# Tuning a minibinder against a KTSC domain-containing protein

The surface covered by this binder consists of a short helical stretch, the turns at its ends and part of a nearby strand. It belongs to a KTSC domain-containing protein from Pseudomonadota, and the sequence shown may be one domain of that protein.

Target sequence: MATRFQDTFISREHRFSLGIDHRTDRYYLSTPVSGVNRAMEWEAYFTITEGQFQVFHANPACADAFTEDCRMGRNEHLLVHPS

The starting design is a helical minibinder of 94 residues: SLPLIQEALSIVDEVYGSGIEDPKELIREAKERVTKAIKRAAKEANGEERERLERIARAVSSSFDSLASVQSGMSLEAIAQIMKDVIPLIFKNH

Backbone model:
């Protein structure tokens, strides 16, 4: 049984993963996010372009502004719904 | 595709060594020359190989545009290295 989200790159230092959503064949960035209860985090997935995927893979620091926007709720339009 | 990949990497090295000091101009010049080389190869290919090379040219353009948007504070050497790292990955993915 195939896994929908396949991580192809992980940056522990910059706290994100990159991969492919096999349902849509689109690239994603995933990062831990939290809600009102900051002790509870979950991995949220955000659609990215191939260009972003390649650049973030080559230099993870380039993803810092994007992942901050994800944590701050500024990338909700890119959010991948798991169902 | 190895000879075309090597040509694209050589183009990035030539642009890096050309004296351009503005990071966005460096990326734009590299983008224009690399995509031109790939499109030239696509014109001499046929069928699925032409379509594949055209997708690769678009992916290179998109990747270099993305780099231009996030490059603030990066050295020209780091920018050139990212461009060189991205090219073979794009060919492998298409």
């Amino acid at each position: 049984m195939a896994t929908r989200f396949q991580d192809t790159f992980i940056s522990r230092e910059h706290r994100f993963s990159l991969g492919i959503d096999h349902r849509t064949d689109r690239y994603y960035l995933s990062t831990p996010v939290s809600g009102v209860n900051r002790a509870m985090e979950w991995e949220a997935y955000f659609t990215i372009t191939e260009g972003q995927f390649q650049v973030f893979h080559a230099n993870p620091a380039c993803a810092d502004a994007f992942t901050e926007d994800c944590r701050m709720g500024r990338n909700e339009h890119l959010l991948v719904h798991p169902s | 595709s190895l000879p075309l990949i090597q040509e694209a990497l050589s183009i990035v090295d030539e642009v890096y060594g050309s004296g351009i000091e503005d990071p966005k101009e460096l990326i734009r010049e590299a983008k224009e020359r690399v995509t031109k080389a790939i499109k030239r190869a696509a014109k001499e290919a046929n069928g699925e190989e032409r379509e594949r090379l055209e997708r690769i040219a678009r992916a290179v353009s998109s990747s270099f545009d993305s780099l231009a948007s996030v490059q603030s504070g990066m050295s020209l050497e780091a920018i050139a290295q990212i461009m060189k790292d991205v090219i073979p990955l794009i060919f492998k993915n298409h």

All structures and binding effects described here are computed, not measured. Each variant is built on and compared with the best design so far, called the reference.

## Helix 3 and its surroundings

Ala59Asn, in binder helix 3, is predicted to bind more weakly than the starting design. Asparagine generally suits a helix less well than alanine, but neither design has a reliable placement on the target, so contacts cannot explain the result.

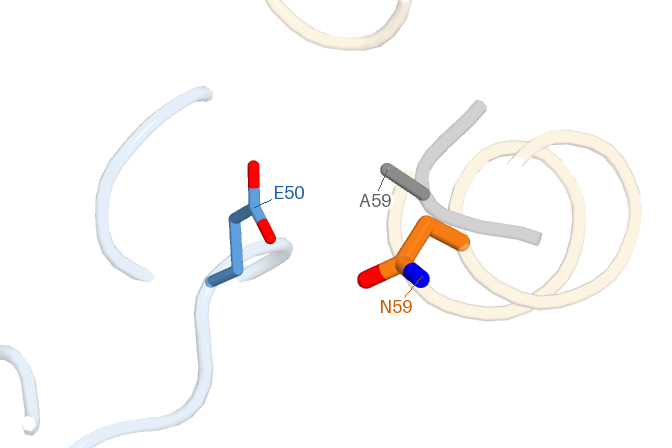
Ala59Asn near target Glu50, with the old side chain in gray, the new one in orange and the target in blue. These views use one predicted model apiece and draw its polar contacts as dashes; the discussion ignores those that don't recur across predictions.

Ala59Val and Ser66Ala in helix 3, together with Ile90Arg in helix 4, come out behind in the prediction. The placement remains uncertain, and no single edit can be blamed.

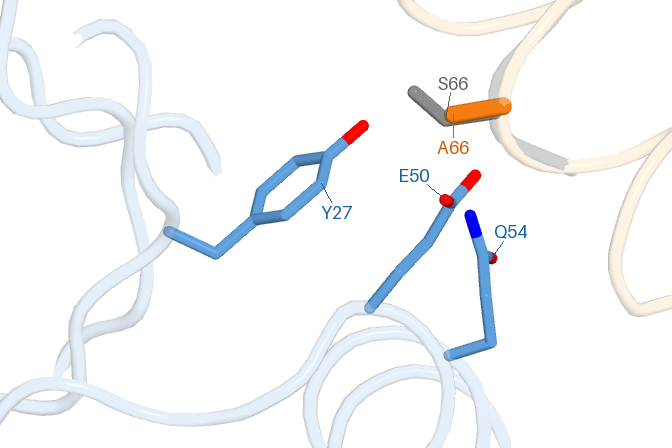
Ser66Ala with target Tyr27, Glu50 and Gln54, the old binder laid onto the new pose.

Ser62Asn, in helix 3, leaves predicted binding about the same. One small polar side chain replaces another, and there is still no dependable interface to inspect.

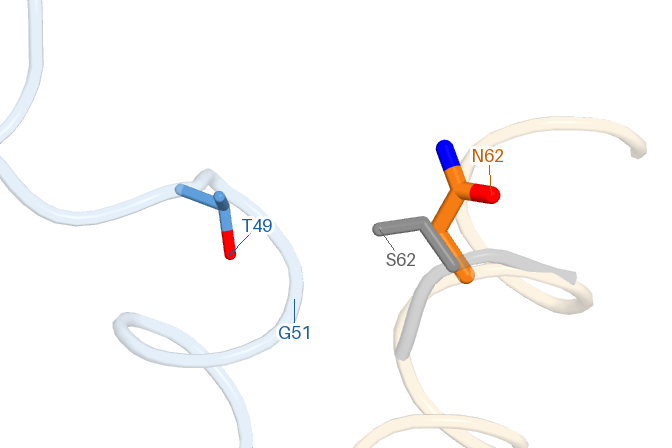
Ser62Asn with target Thr49 and Gly51.

## Helix 4 opposite target Asn59

Ile82Thr, in helix 4, is predicted to bind far more tightly and becomes the reference. The binder now takes a well-defined position, in which Thr82 rests against target Asn59 and forms a hydrogen bond with it. Threonine keeps the branched shape of isoleucine but is smaller and carries a hydroxyl, which plausibly suits this polar loop residue.

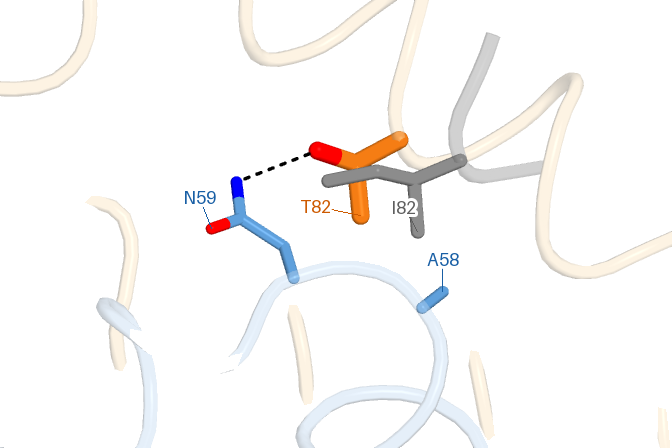
Ile82Thr with target Ala58 and Asn59.

## Around the target's helical face

Ser63Gln, in helix 3, has a strongly negative predicted effect. Ser63 lightly brushes target Glu50, Gly51, Gln54 and Val55, whereas the glutamine variant has no reliable placement. The gap between the helices may be too narrow for a long side chain.

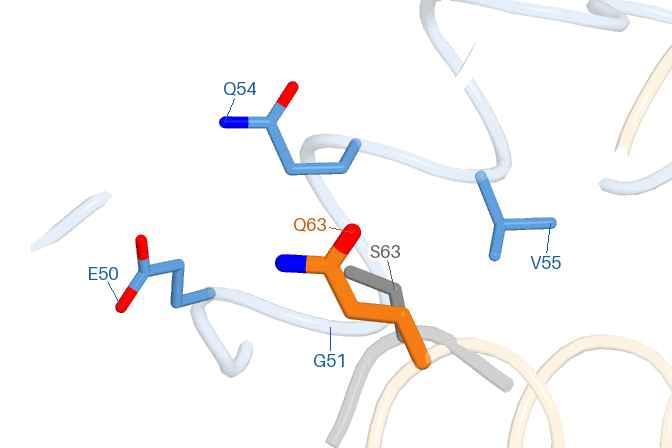
Ser63Gln with target Glu50, Gly51, Gln54 and Val55.

Arg40Lys, in helix 2, comes out level in the prediction and is not kept. Both side chains are positively charged, and neither makes steady contact with the target. Binder Leu89 loses its contact with target Ala58, at no evident cost.

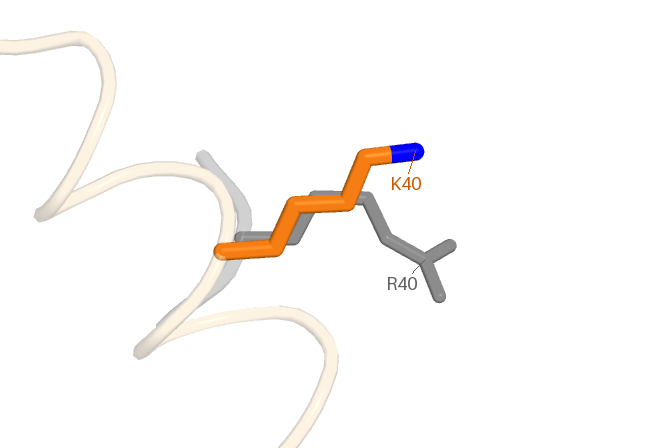
Arg40Lys, with no target residue close enough to draw.

Met74Trp, in the loop between helices 3 and 4, is predicted to bind much more weakly. Met74 lies against target Cys62, and with tryptophan the binder's position becomes uncertain. A flexible methionine can probably fit where a broad, rigid ring cannot.

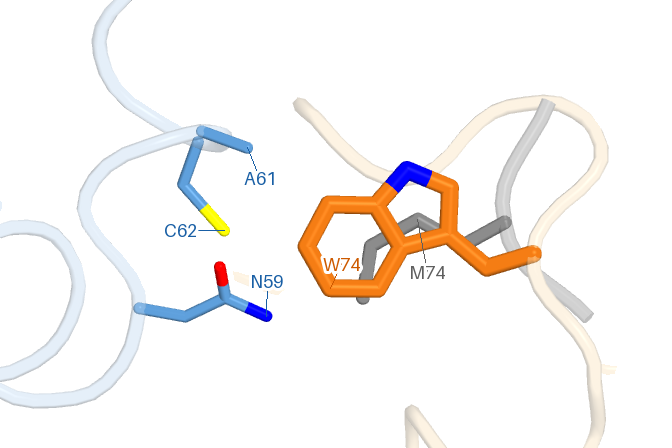
Met74Trp with target Asn59, Ala61 and Cys62.

Ser66His, Leu67Ile and Val70Leu, all in helix 3, together fall far behind in the prediction. The original residues meet target Gly51, Val55 and Cys62, respectively, while the variant cannot be placed with confidence. Added bulk at binder positions 66 and 70 may crowd this face, although the edits are not separated.

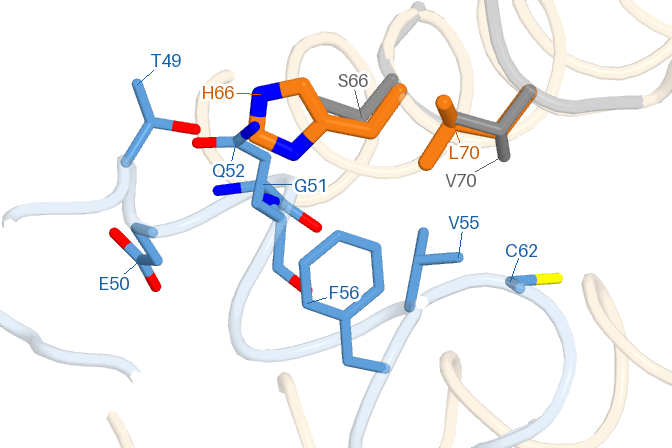
Ser66His and Val70Leu laid onto the earlier design's pose, with target residues including Gly51, Val55, Phe56 and Cys62.

For Ser66Thr and Leu67Ile in helix 3 with Val86Ile in helix 4, the predicted effect is negative. The binder sits differently: residue 66 leaves target Gly51 and only grazes Val55, Ala58 and Asn59. Both isoleucines retain contact with target Val55, but residue 86 loses target Gln54. Because the whole arrangement shifts, this says little about any one side chain.

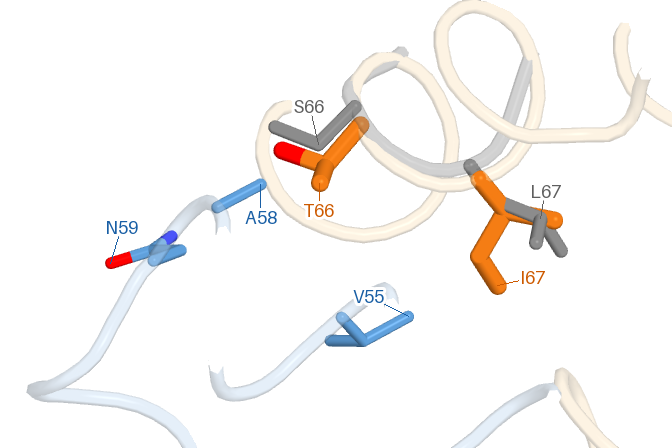
Ser66Thr and Leu67Ile with target Val55, Ala58 and Asn59, the old binder laid onto the new pose.

The variant combining Val70Leu, Asp85Leu and Val86Leu is predicted to bind more weakly. Residue 70 trades target Cys62 for Val55 and Phe56. On helix 4, Leu85 presses against target Ala58, which aspartate only skims, and Leu86 reaches Ala58 as well as Gln54 and Val55.

Meanwhile, binder Leu89 loses target Ala58, and binder His94 loses its hydrogen bond to target Glu50. The larger side chains may gain local contacts at the expense of the fit farther along.

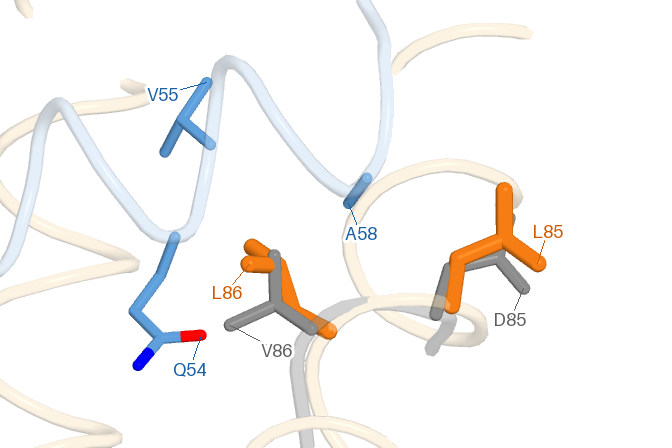
Val86Leu and Asp85Leu with target Gln54, Val55 and Ala58.

Ser66Val, in helix 3, comes out far ahead in the prediction and joins Thr82 in the reference. Serine sits against target Gly51 alone, while valine also covers Gln52 and Val55. Glycine has no side chain and can leave a shallow hollow on a helix, which a compact nonpolar group probably fills well. Threonine has a similar shape, but it is more polar and appears only alongside other edits, so it offers no clean comparison.

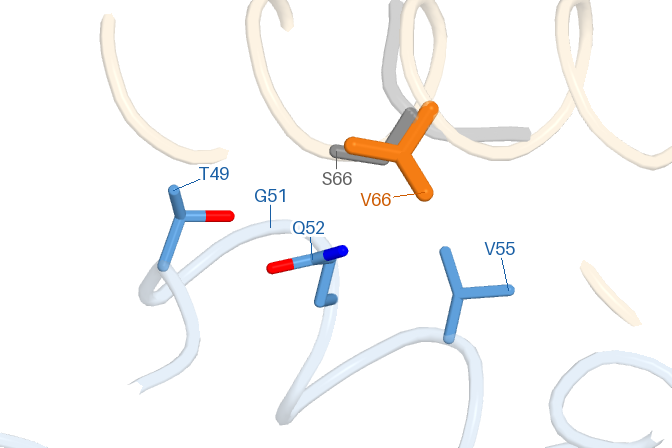
Ser66Val with target Thr49, Gly51, Gln52 and Val55.

## Beside target Ala58

Asp85Ser, in helix 4, makes no appreciable difference to predicted binding, and the reference stays. Serine sits more snugly against target Ala58 than aspartate does, but closer contact and removal of the charge bring no clear benefit.

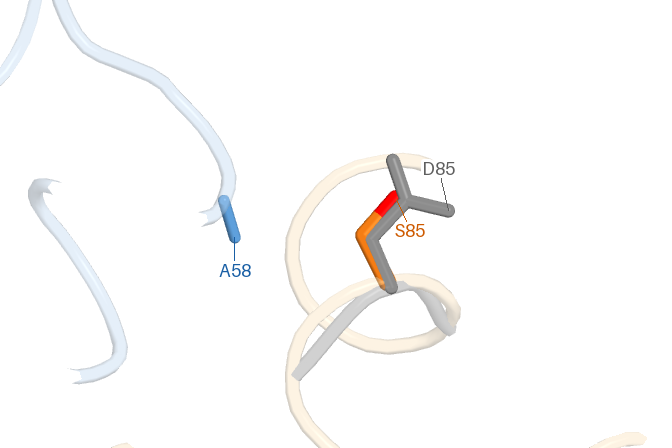
Asp85Ser with target Ala58.

Asp85Leu on its own has a negative predicted effect. Leucine also turns the glancing contact with target Ala58 into a full one, so the contacts do not explain the loss. Given the neutral result with serine, its size may be the difficulty.

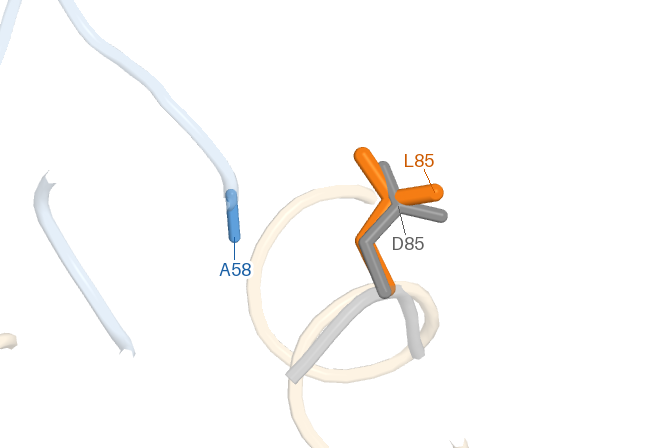
Asp85Leu with target Ala58.

## Toward target Glu50 and Tyr27

Glu32Lys in helix 2, Ser63Ala in helix 3 and His94Asn at the binder's C-terminus together come out behind in the prediction. Residue 32 has no lasting target contact in either form. Ala63 still brushes target Gly51, Gln54 and Val55 but no longer Glu50, and Asn94 makes only faint contact with Glu50 where histidine forms a hydrogen bond. Losing that bond is a plausible cause, though it is not tested alone.

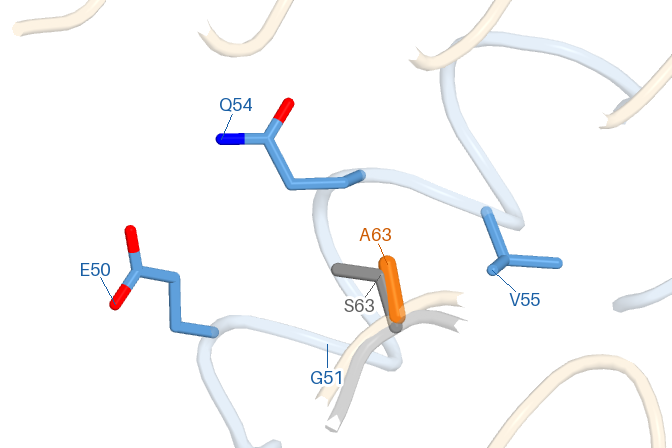
Ser63Ala with target Glu50, Gly51, Gln54 and Val55.

With Asp85Ala, Ile90Val and Asn93Met, all in helix 4, the binder is predicted to bind more tightly, and all three edits enter the reference. Ala85 settles against target Ala58, and Val90 keeps the contact that isoleucine makes with target Gln54. Where Asn93 only skims target Phe53 and Gln54, Met93 lies against both, as well as Tyr27 and Glu50. Binder Leu89 also shifts from target Ala58 to Gln54. Methionine generally suits aromatic neighbours, but this variant cannot assign the gain to one edit.

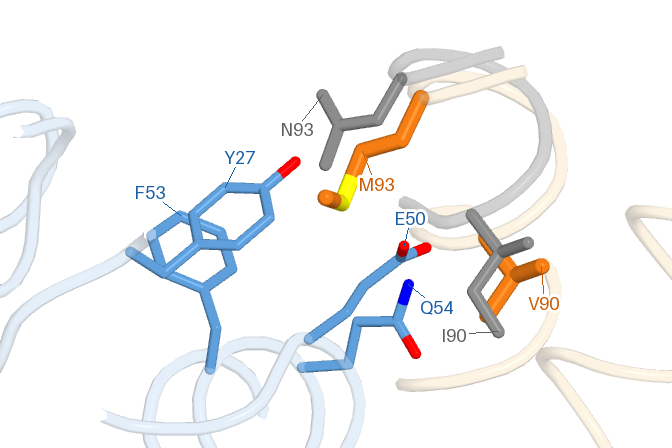
Asn93Met and Ile90Val with target Tyr27, Glu50, Phe53 and Gln54.

Met93Asn, which reverses one of those edits, comes out about even in the prediction, so Met93 stays. Asparagine replaces methionine's packing with hydrogen bonds to target Tyr27 and Glu50, and binder Leu89 returns from target Gln54 to Ala58. This patch appears to accept either chemistry, suggesting that the preceding gain does not depend on methionine.

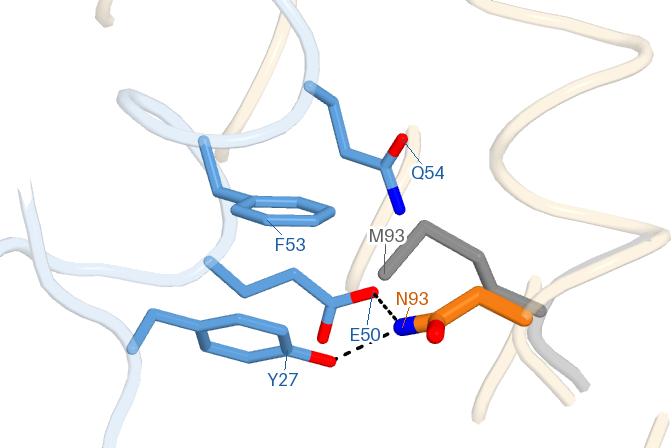
Met93Asn with target Tyr27, Glu50, Phe53 and Gln54.

Ser62Glu, in helix 3, has an essentially neutral predicted effect and is not carried forward. Neither side chain steadily engages the target, which fits the similar result with asparagine here.

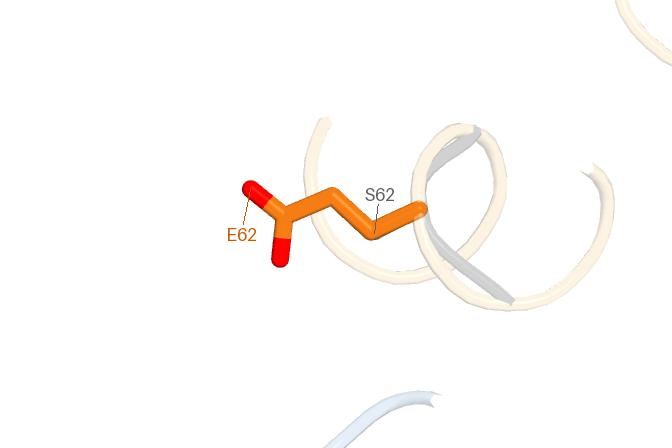
Ser62Glu, with no target residue close enough to draw.

## The whole interface

The best design carries Ser66Val, Ile82Thr, Asp85Ala, Ile90Val and Asn93Met. It has a confidently modelled interface and is predicted to bind far more tightly than the starting design.

Its sequence is: SLPLIQEALSIVDEVYGSGIEDPKELIREAKERVTKAIKRAAKEANGEERERLERIARAVSSSFDVLASVQSGMSLEAIAQTMKAVIPLVFKMH

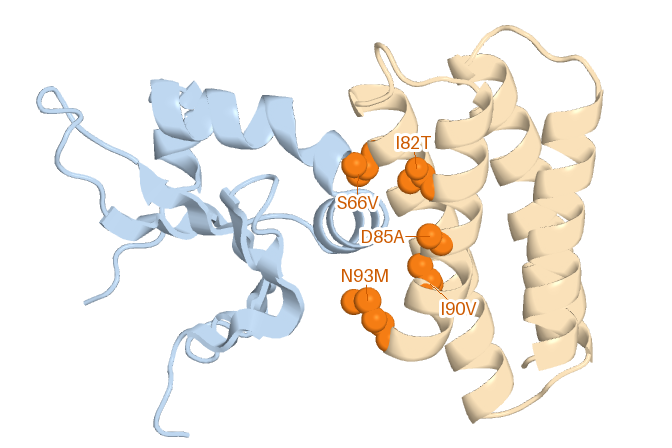
The final complex, with the target in pale blue, the binder in pale orange and the side chains that differ from the start as orange spheres.

For this target, the predictions favor two binder helices presenting compact side chains to its helical face. The clearest preferences, each shown by a single edit, are a small hydrogen-bonding threonine at binder position 82, opposite target Asn59, and a nonpolar valine at 66, over target Gly51, Gln52 and Val55.

Nonpolar residues carry most of the remaining modelled interface. Binder Leu67 and Val86 cover target Val55, binder Val70 and Met74 meet target Cys62, and binder Leu89 and Val90 lie against target Gln54, with Leu89 also reaching target His57. On the binder, the predictions also favor keeping Ser63 and probably His94, the hydrogen-bond partner of target Glu50. They accept alanine, serine or aspartate at 85 and methionine or asparagine at 93, and are indifferent to the edits tried at 40 and 62.

The main thing to avoid is added bulk where the two proteins already meet. Glutamine at binder position 63, tryptophan at 74 and leucine at 85 are each predicted to weaken binding, the last despite making closer contact with the target.